Minibinder mutations against a Sphingomonas DUF6883 protein

The target is a DUF6883 domain-containing protein from Sphingomonas.

Target sequence: MIGLPGIRVVEIAKVEAYLLNRDHPTGRAKATFFGRFGYDSSDPIAFAVALDRHGATRPIVRTSSNAYGIKHEVRCSLETPDGRNPCIVTIWLQPDGEAGCRLVTAYPADHR

Starting binder sequence: NAEEEFIEKVMKETGVKSPLAVLLFMQKARNKGVTDPEELEKVVMKLFKKYSKKSKYFRKLLKLN

The two are predicted to dock like this:
């Protein structure tokens, strides 16, 4: 299965406050990682667009149901400004009764 | 509807090929408290101009569709 079809939502507040926030208690390792490849808090829109493209174009490697809805794992290459394009996982949640997915988190493929 | 028309208008005026980029700028403006539709358009256009000027990568990412 290639990419999540349809509507995907990337919340810019999650990008700015969590994924690119080096001071976030649980997200700082992720922010440090993405920063090494050229994504920092001064350009959150480019990162959000890249995350959407990852969800739209990379393989869905796992789909599961939980109490909140349907969770999709998408893996690997993320486009980055420095061209190294590291392998990451993006996690998307489609809530019960809704057509669209929203980004839950993103992290390096060999980390959690 | 009105949100789709707003997004299409911004895409035409800026040349952006991604409706997602417009949505993200709208989210950013709304998070700063912009609620008036006319002011929202002005803020979105200002943000697009700012980011296009700052970053070659941003321009590349949004115009290579």
């Amino acid at each position: 299965m290639i990419g999540l079809p349809g509507i995907r939502v990337v919340e810019i507040a999650k990008v700015e406050a969590y994924l690119l926030n080096r001071d976030h208690p649980t997200g700082r390792a992720k922010a440090t990682f993405f920063g090494r490849f050229g994504y920092d808090s001064s350009d959150p829109i480019a990162f959000a667009v890249a995350l959407d493209r990852h969800g739209a174009t990379r393989p869905i490697v796992r789909t599961s149901s939980n109490a909140y809805g349907i969770k999709h794992e998408v893996r690997c290459s993320l486009e980055t400004p420095d061209g190294r394009n590291p392998c990451i996982v993006t996690i998307w949640l489609q809530p019960d009764g809704e057509a669209g997915c929203r980004l839950v988190t993103a992290y390096p493929a060999d980390h959690r | 509807n009105a949100e789709e028309e707003f997004i299409e208008k911004v895409m035409k005026e800026t040349g952006v090929k991604s409706p997602l980029a417009v949505l993200l700028f709208m989210q950013k403006a709304r998070n700063k408290g912009v609620t008036d539709p006319e002011e929202l358009e002005k803020v979105v256009m200002k943000l697009f101009k700012k980011y296009s000027k700052k970053s070659k990568y941003f321009r590349k990412l949004l115009k290579l569709n």

Every structure and binding outcome here is a prediction from a modelled interface, not a measurement.

Round 1 takes the starting binder as the reference and makes Phe25Leu in helix 2, where the phenylalanine rests against target Ile45. When the mutation is introduced, the predicted complex is weaker, and the reference stands. The variant cannot be placed reliably on the target, so any loss of packing from the smaller side chain is conjecture.

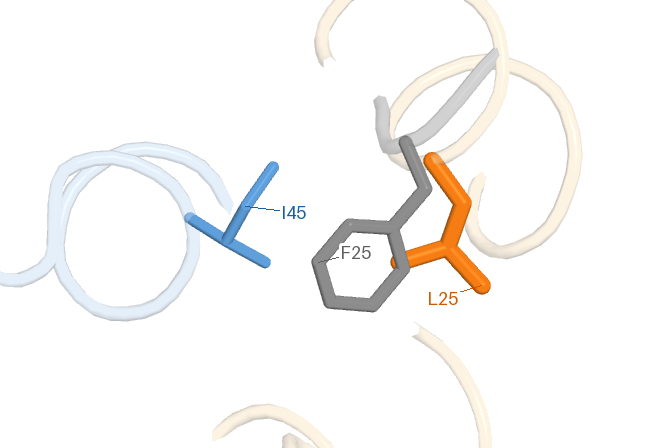
Phe25Leu beside target Ile45, with the old side chain in gray, the new one in orange and the target in blue. Only one of the repeated predictions is pictured each time, with dashes for its possible hydrogen bonds; the description keeps to bonds found in a majority of the models.

Round 2 makes Leu24Tyr in helix 2, replacing a leucine that lies against target Ile45 and Ala48. The variant is predicted to be affinity-lowering and is set aside. Its bound position is uncertain, leaving no contacts to explain why tyrosine fares worse in this sequence.

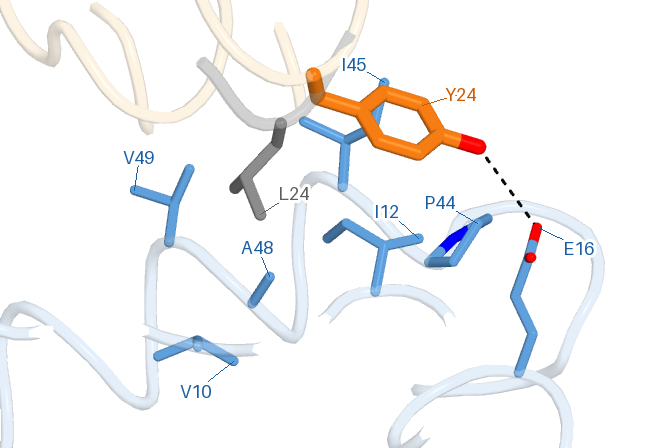
Leu24Tyr among target Val10, Ile12, Ile45, Ala48 and Val49.

Round 3 makes Asn65Glu at the binder's C-terminus, where the asparagine hydrogen-bonds to target Arg53. This variant is expected to bind much like the reference, which is retained. Glu65 forms no lasting contact, although it could in principle pair with arginine. The chain end may be too mobile to contribute much.

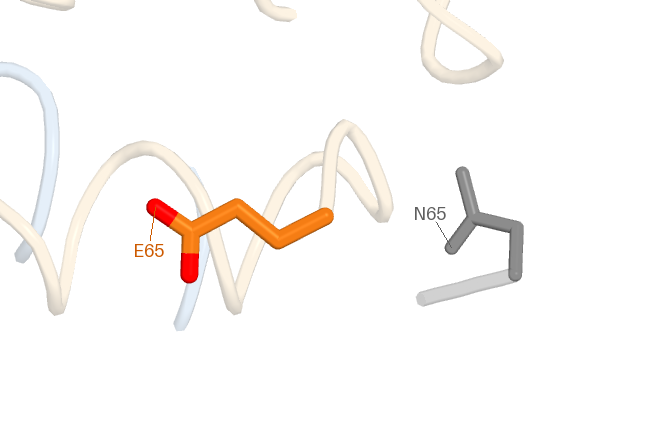
Asn65Glu, with the old binder laid onto the new pose and no target residue close enough to draw.

Round 4 makes Leu62His in helix 4, at a leucine with no consistent target partner. With this mutation, modelled binding weakens, so Leu62 stays. No dependable pose emerges. The leucine may support the binder's own fold in a way that the more polar histidine cannot.

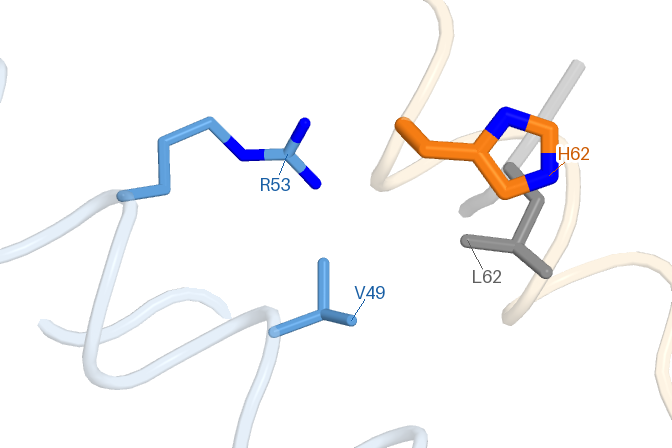
Leu62His with target Val49 and Arg53.

Round 5 combines Phe25Leu with Tyr57Met. Phe25 touches target Ile45, while Tyr57, in helix 4, hydrogen-bonds to target Tyr39 and lies against it, Ala46, Thr80 and Pro81. Once both are introduced, the design becomes a far tighter binder in the prediction and takes over as the reference.

Leu25 still meets Ile45. Met57 gives up the hydrogen bond but keeps the tyrosine's neighbours and adds target Glu79. Binder Leu20 and Tyr51 lose touch with target Val49 and Asp43, respectively. Flexible methionine may fit this patch better than a rigid ring. Since Phe25Leu alone is unfavorable, the gain appears to need Met57, though whether it also needs Leu25 is untested.

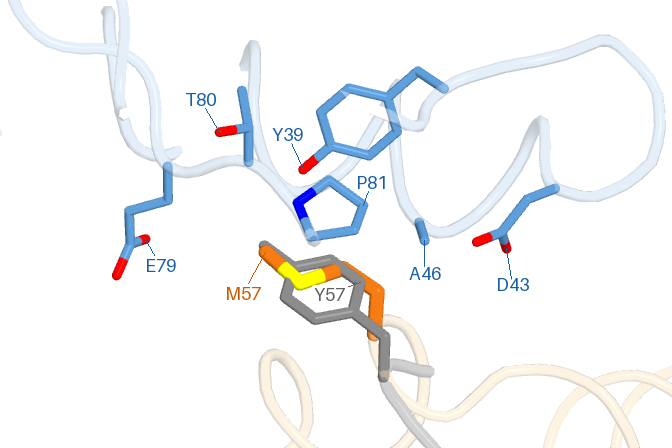
Tyr57Met among target Tyr39, Ala46, Glu79, Thr80 and Pro81.

Round 6 makes Lys54Leu in helix 3, where the lysine has no persistent target contact in the current reference. Our model suggests that the mutation hardly affects recognition of the target, and it is not carried forward. Leucine finds no partner either, which may explain the tolerance.

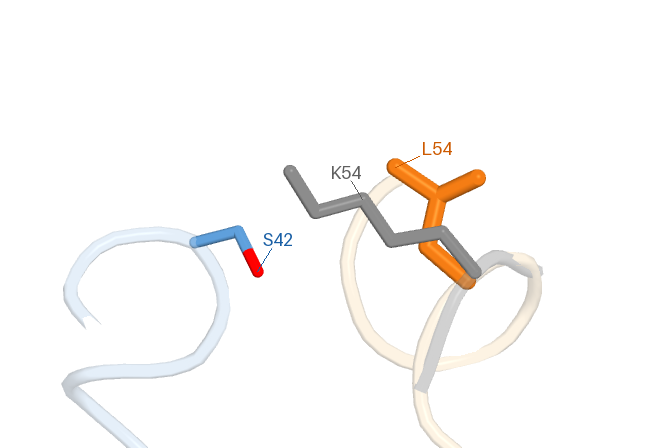
Lys54Leu near target Ser42.

Round 7 pairs Leu23Gln in helix 2 with Leu61Phe in helix 4. Leu23 has no regular target contact, whereas Leu61 touches target Ala46, Val49, Ala50 and Arg53, and its backbone hydrogen-bonds to that arginine. With the pair introduced, the computed complex is tighter, and this becomes the reference.

Gln23 remains unengaged. Phe61 keeps the leucine's neighbours and reaches target Glu79, without the backbone bond, while binder Met57 loses target Tyr39 and Ala46. The larger ring plausibly covers this largely nonpolar patch more fully, but the round does not separate the two mutations.

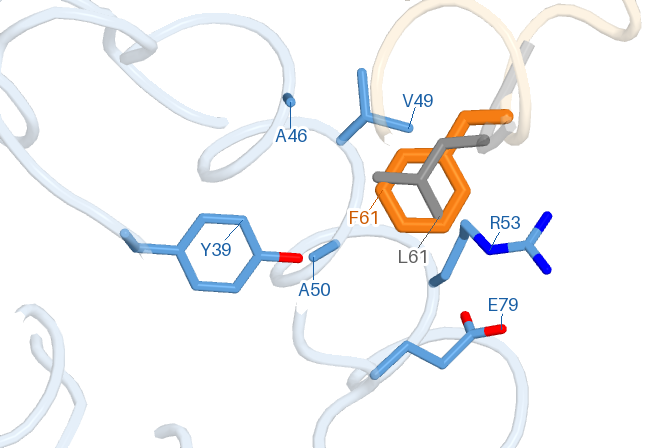
Leu61Phe among target Ala46, Val49, Ala50, Arg53 and Glu79.

Round 8 makes Gln27Leu in helix 2. The glutamine hydrogen-bonds to the backbone of target Val10 and Ile12 and also leans on Ile12. The variant is predicted to be strongly affinity-lowering and is dropped. Its pose is unresolved, but a leucine side chain cannot form those bonds, so the likely cost is a polar anchor that positions the helix.

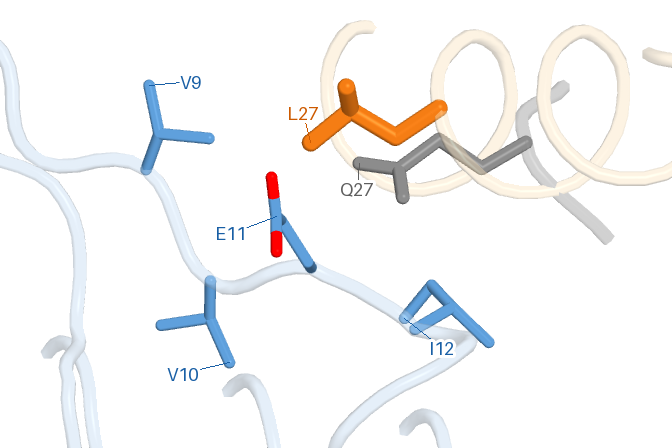
Gln27Leu beside target Val9, Val10, Glu11 and Ile12.

Round 9 makes Lys28Leu in helix 2, at a lysine that forms a salt bridge with target Glu16. This binder is expected to hold the target more loosely, so Lys28 stays. Leu28 settles against target Ile45, but that nonpolar contact apparently does not repay the lost charge pair.

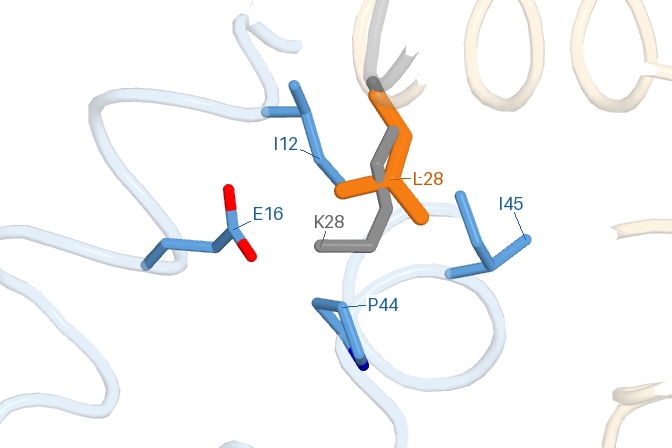
Lys28Leu with target Ile12, Glu16, Pro44 and Ile45.

Round 10 makes Leu25Met, at the leucine resting on target Ile45. When it is applied, binding is expected to weaken, and the reference is unchanged. Met25 also reaches Ile45, while a hydrogen bond from binder Lys54 to the backbone of target Ser42 is lost. That bond comes and goes between references, so the contacts offer little explanation.

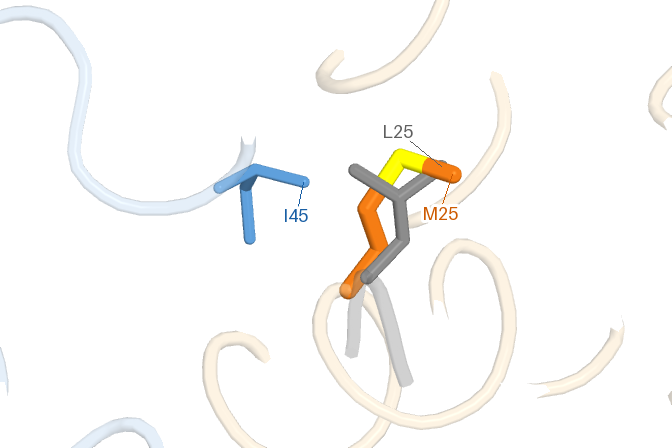
Leu25Met beside target Ile45.

Round 11 makes Ser55Arg in the loop between helices 3 and 4, where serine hydrogen-bonds to target Asp43. The design becomes a far weaker binder in the model and is discarded. Arg55 lies against target Ser42 and Asp43 and bonds to the Ser42 backbone, but the bond to Asp43 is gone, as is that from binder Lys54 to Ser42. Despite its complementary charge, arginine is probably too long to take over the serine's close-range role.

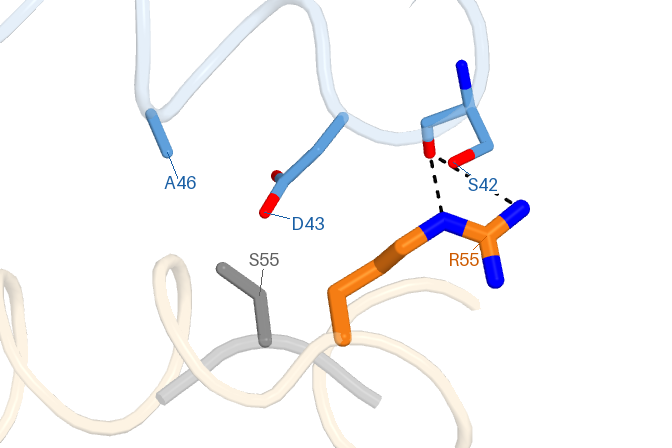
Ser55Arg with target Ser42, Asp43 and Ala46.

Round 12 makes Leu24Tyr on the current reference, where Leu24 touches target Val10, Ile12, Ile45 and Ala48. Our model suggests that the mutation enhances recognition, and the variant becomes the reference.

Tyr24 keeps those contacts, extends to target Asp52, and hydrogen-bonds to both Asp52 and the Val10 backbone. Binder Tyr51 regains target Asp43, and binder Met57 regains target Ala46. A ring tipped with a hydroxyl seems to suit a nonpolar surface with a polar rim. The same mutation is unfavorable in round 2, so its benefit evidently depends on one or more of the intervening changes at binder positions 23, 25, 57 and 61.

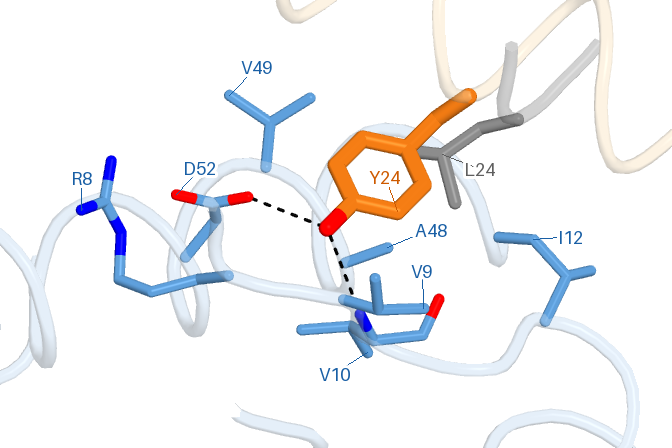
Leu24Tyr among target Val10, Ile12, Ala48, Val49 and Asp52.

Round 13 combines Gln27Phe with Lys60Arg. Gln27 bonds to the backbone of target Val10 and Ile12, and Lys60, in helix 4, only grazes target Glu79. When both are introduced, the predicted complex is far weaker, and neither is kept. The model gives no trustworthy placement. Losing the glutamine's hydrogen bonds would fit round 8, although Arg60 may share the cost.

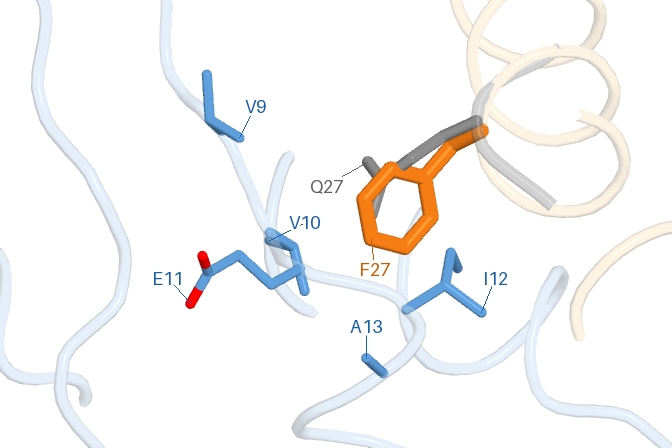
Gln27Phe, with the variant laid onto the earlier design's pose, near target Val10, Glu11 and Ile12.

Round 14 makes Gln23Arg, at a glutamine with no stable partner on the target. The variant is predicted to be affinity-enhancing and becomes the reference. Arg23 has no stable partner either, and binder Tyr51 loses target Asp43, so direct contacts do not explain the gain. Longer-range attraction to target Asp52 is one possibility, though target Arg8 is also nearby.

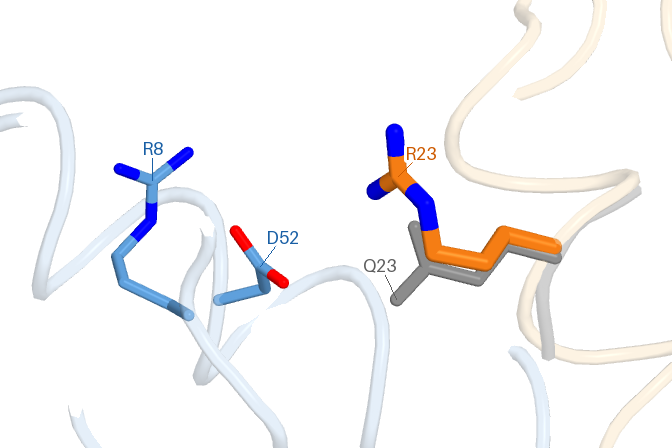
Gln23Arg with target Arg8 and Asp52.

Round 15 pairs Asn31Lys with Phe61Leu. Asn31, in helix 2, brushes target Ile12 and Ala13, while Phe61 covers target Ala46, Val49, Ala50, Arg53 and Glu79. This variant is expected to bind far more loosely, and the reference holds.

Lys31 gains a salt bridge to target Glu16, and Leu61 keeps the ring's neighbours while bonding through its backbone to Arg53. Binder Leu64 and Asn65, however, both let go of that arginine. Lys31 might compete with binder Lys28 for Glu16, but this round alone cannot apportion the loss.

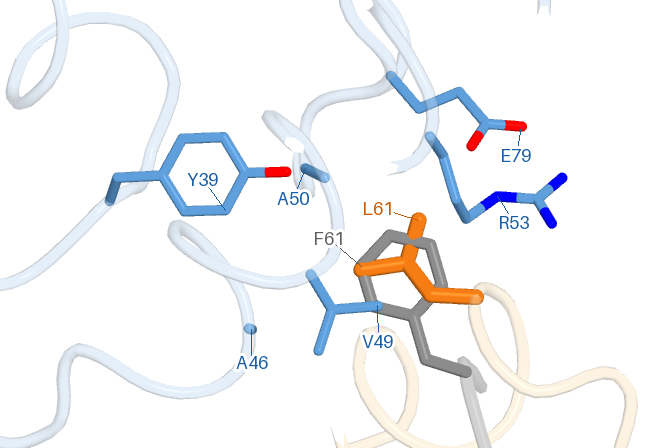
Phe61Leu among target Ala46, Val49, Ala50, Arg53 and Glu79.

Round 16 makes Tyr24Leu, replacing the tyrosine that hydrogen-bonds to target Asp52 and the Val10 backbone. With this mutation, modelled binding weakens, so Tyr24 stays. Leu24 touches target Ile12, Ile45, Ala48 and Val49 but makes neither bond, and the backbone of binder Asn65 releases target Arg53. In this background, nonpolar contact alone seems to offer less than tyrosine's reach and hydroxyl.

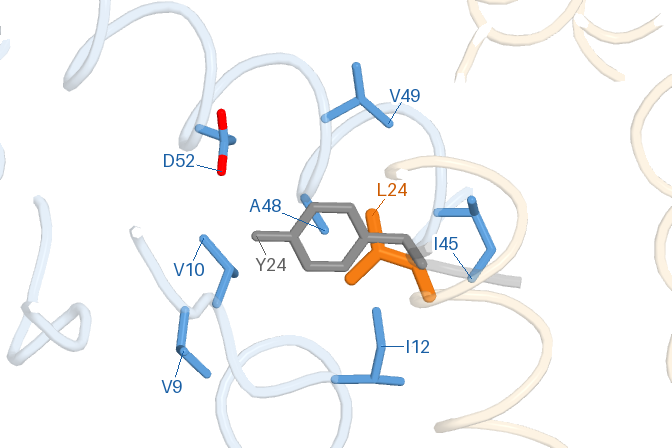
Tyr24Leu among target Val10, Ile12, Ile45, Ala48, Val49 and Asp52.

Round 17 makes Phe61Leu alone, at the ring spanning target Ala46, Val49, Ala50, Arg53 and Glu79. Once it is introduced, the design becomes a weaker binder in the prediction, and Phe61 is retained.

Leu61 reaches only Ala46 and Val49. Binder Met57 trades target Glu79 and Thr80 for Gly38, binder Leu64 loses Arg53, and binder Tyr51 and Ser55 settle against target Asp43. The ring's breadth probably helps seat helix 4. The larger drop in round 15 suggests that Lys31 adds a cost there despite its salt bridge.

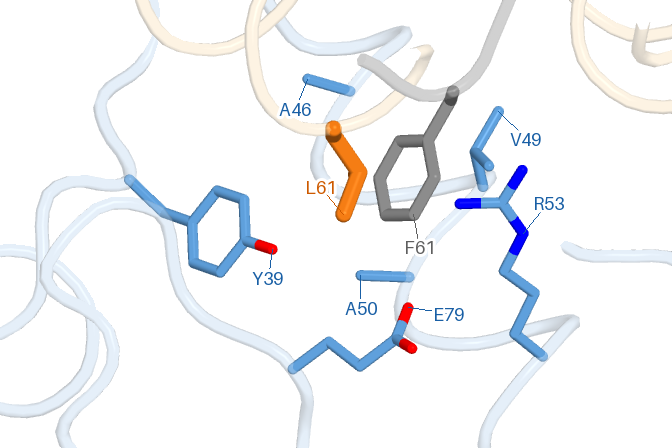
Phe61Leu with target Tyr39, Ala46, Val49, Ala50, Arg53 and Glu79.

Round 18 combines Glu41Ile with Met57Phe. Glu41, in helix 3, makes no sustained target contact, and Met57 lies against target Tyr39, Ala46, Glu79, Thr80 and Pro81. Our model suggests that the pair hinders recognition, and it is not adopted.

Ile41 remains unengaged, while Phe57 loses Ala46 and Glu79. Binder Lys28 also loses target Ile45, and binder Phe61 and Asn65 lose target Arg53. A rigid ring may fit less well at 57, consistent with round 5, but an effect of Ile41 on the fold cannot be excluded.

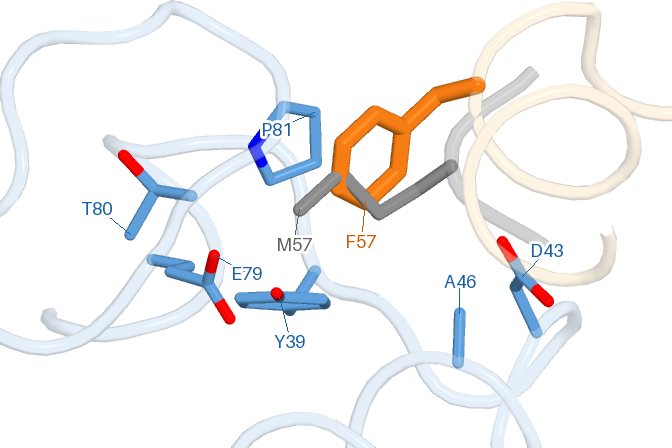
Met57Phe among target Tyr39, Ala46, Glu79, Thr80 and Pro81.

Round 19 combines Met57Asn with Phe61Tyr. Both old residues touch target Ala46 and Glu79, with Met57 extending to Tyr39, Thr80 and Pro81, and Phe61 to Val49, Ala50 and Arg53. With both introduced, the computed complex is weaker, and the reference stands.

Asn57 bonds to the backbone of target Gly38 and retains only Pro81. Tyr61 bonds to the Ala46 backbone and retains only Ala46 and Val49. Binder Tyr51, Ser55 and Phe58 gain contacts with target Asp43, while binder Leu64 loses Arg53. The new hydrogen bonds apparently fail to offset the reduced packing, though neither mutation is tested separately.

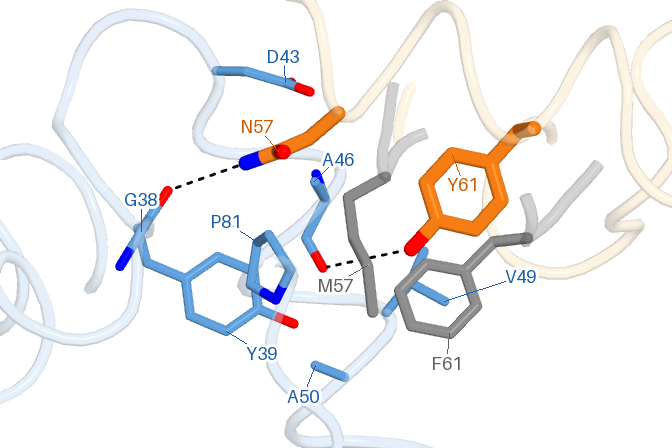
Met57Asn and Phe61Tyr with target Gly38, Tyr39, Ala46, Val49 and Pro81.

The best design of the series is the reference from round 14. Relative to the start it carries Leu23Arg, Leu24Tyr, Phe25Leu, Tyr57Met and Leu61Phe, and it is predicted to bind far better, with a confidently modelled interface.

Final binder sequence: NAEEEFIEKVMKETGVKSPLAVRYLMQKARNKGVTDPEELEKVVMKLFKKYSKKSKMFRKFLKLN

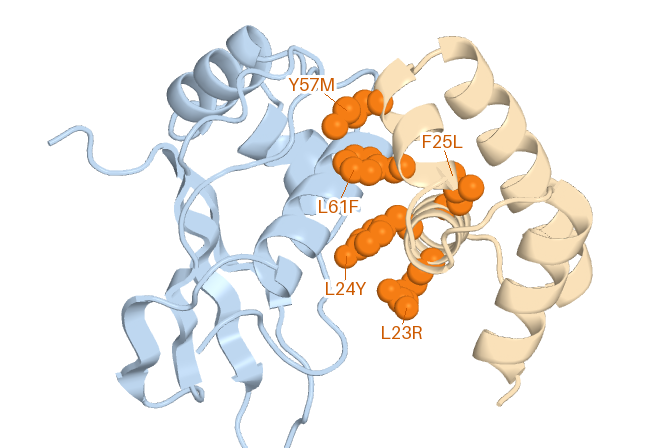
The whole final complex, with the target in pale blue, the binder in pale orange and the side chains that differ from the start as orange spheres.

The predictions favor a binder that covers the target's nonpolar helical surface, from Ile45 to Ala50, and secures its edges with polar contacts. Binder Leu25, Tyr51 and Phe58 gather around target Ile45, and binder Leu20 covers target Val49, although of these only position 25 is varied. There, leucine is preferred to methionine. In helix 4, the favored pairing is flexible, nonpolar methionine at 57 with a broad phenylalanine ring at 61.

At the edges, the models favor binder Gln27 for the backbone of target Val10 and Ile12, a positive Lys28 for target Glu16, and a small, polar Ser55 for target Asp43. Binder Tyr24 links target Val10 and Asp52, but helps only in the later background. Arginine is preferred to glutamine at 23 without a clear contact to explain it, and positions 54 and 65 tolerate the changes tried.

The predictions argue against nonpolar replacements at binder positions 27 and 28, a long arginine at 55 and histidine at 62. Less directly, they disfavor lysine at 31 and an aromatic or short polar residue at 57. An added hydrogen bond or salt bridge is not enough to raise predicted affinity, especially where existing packing is lost.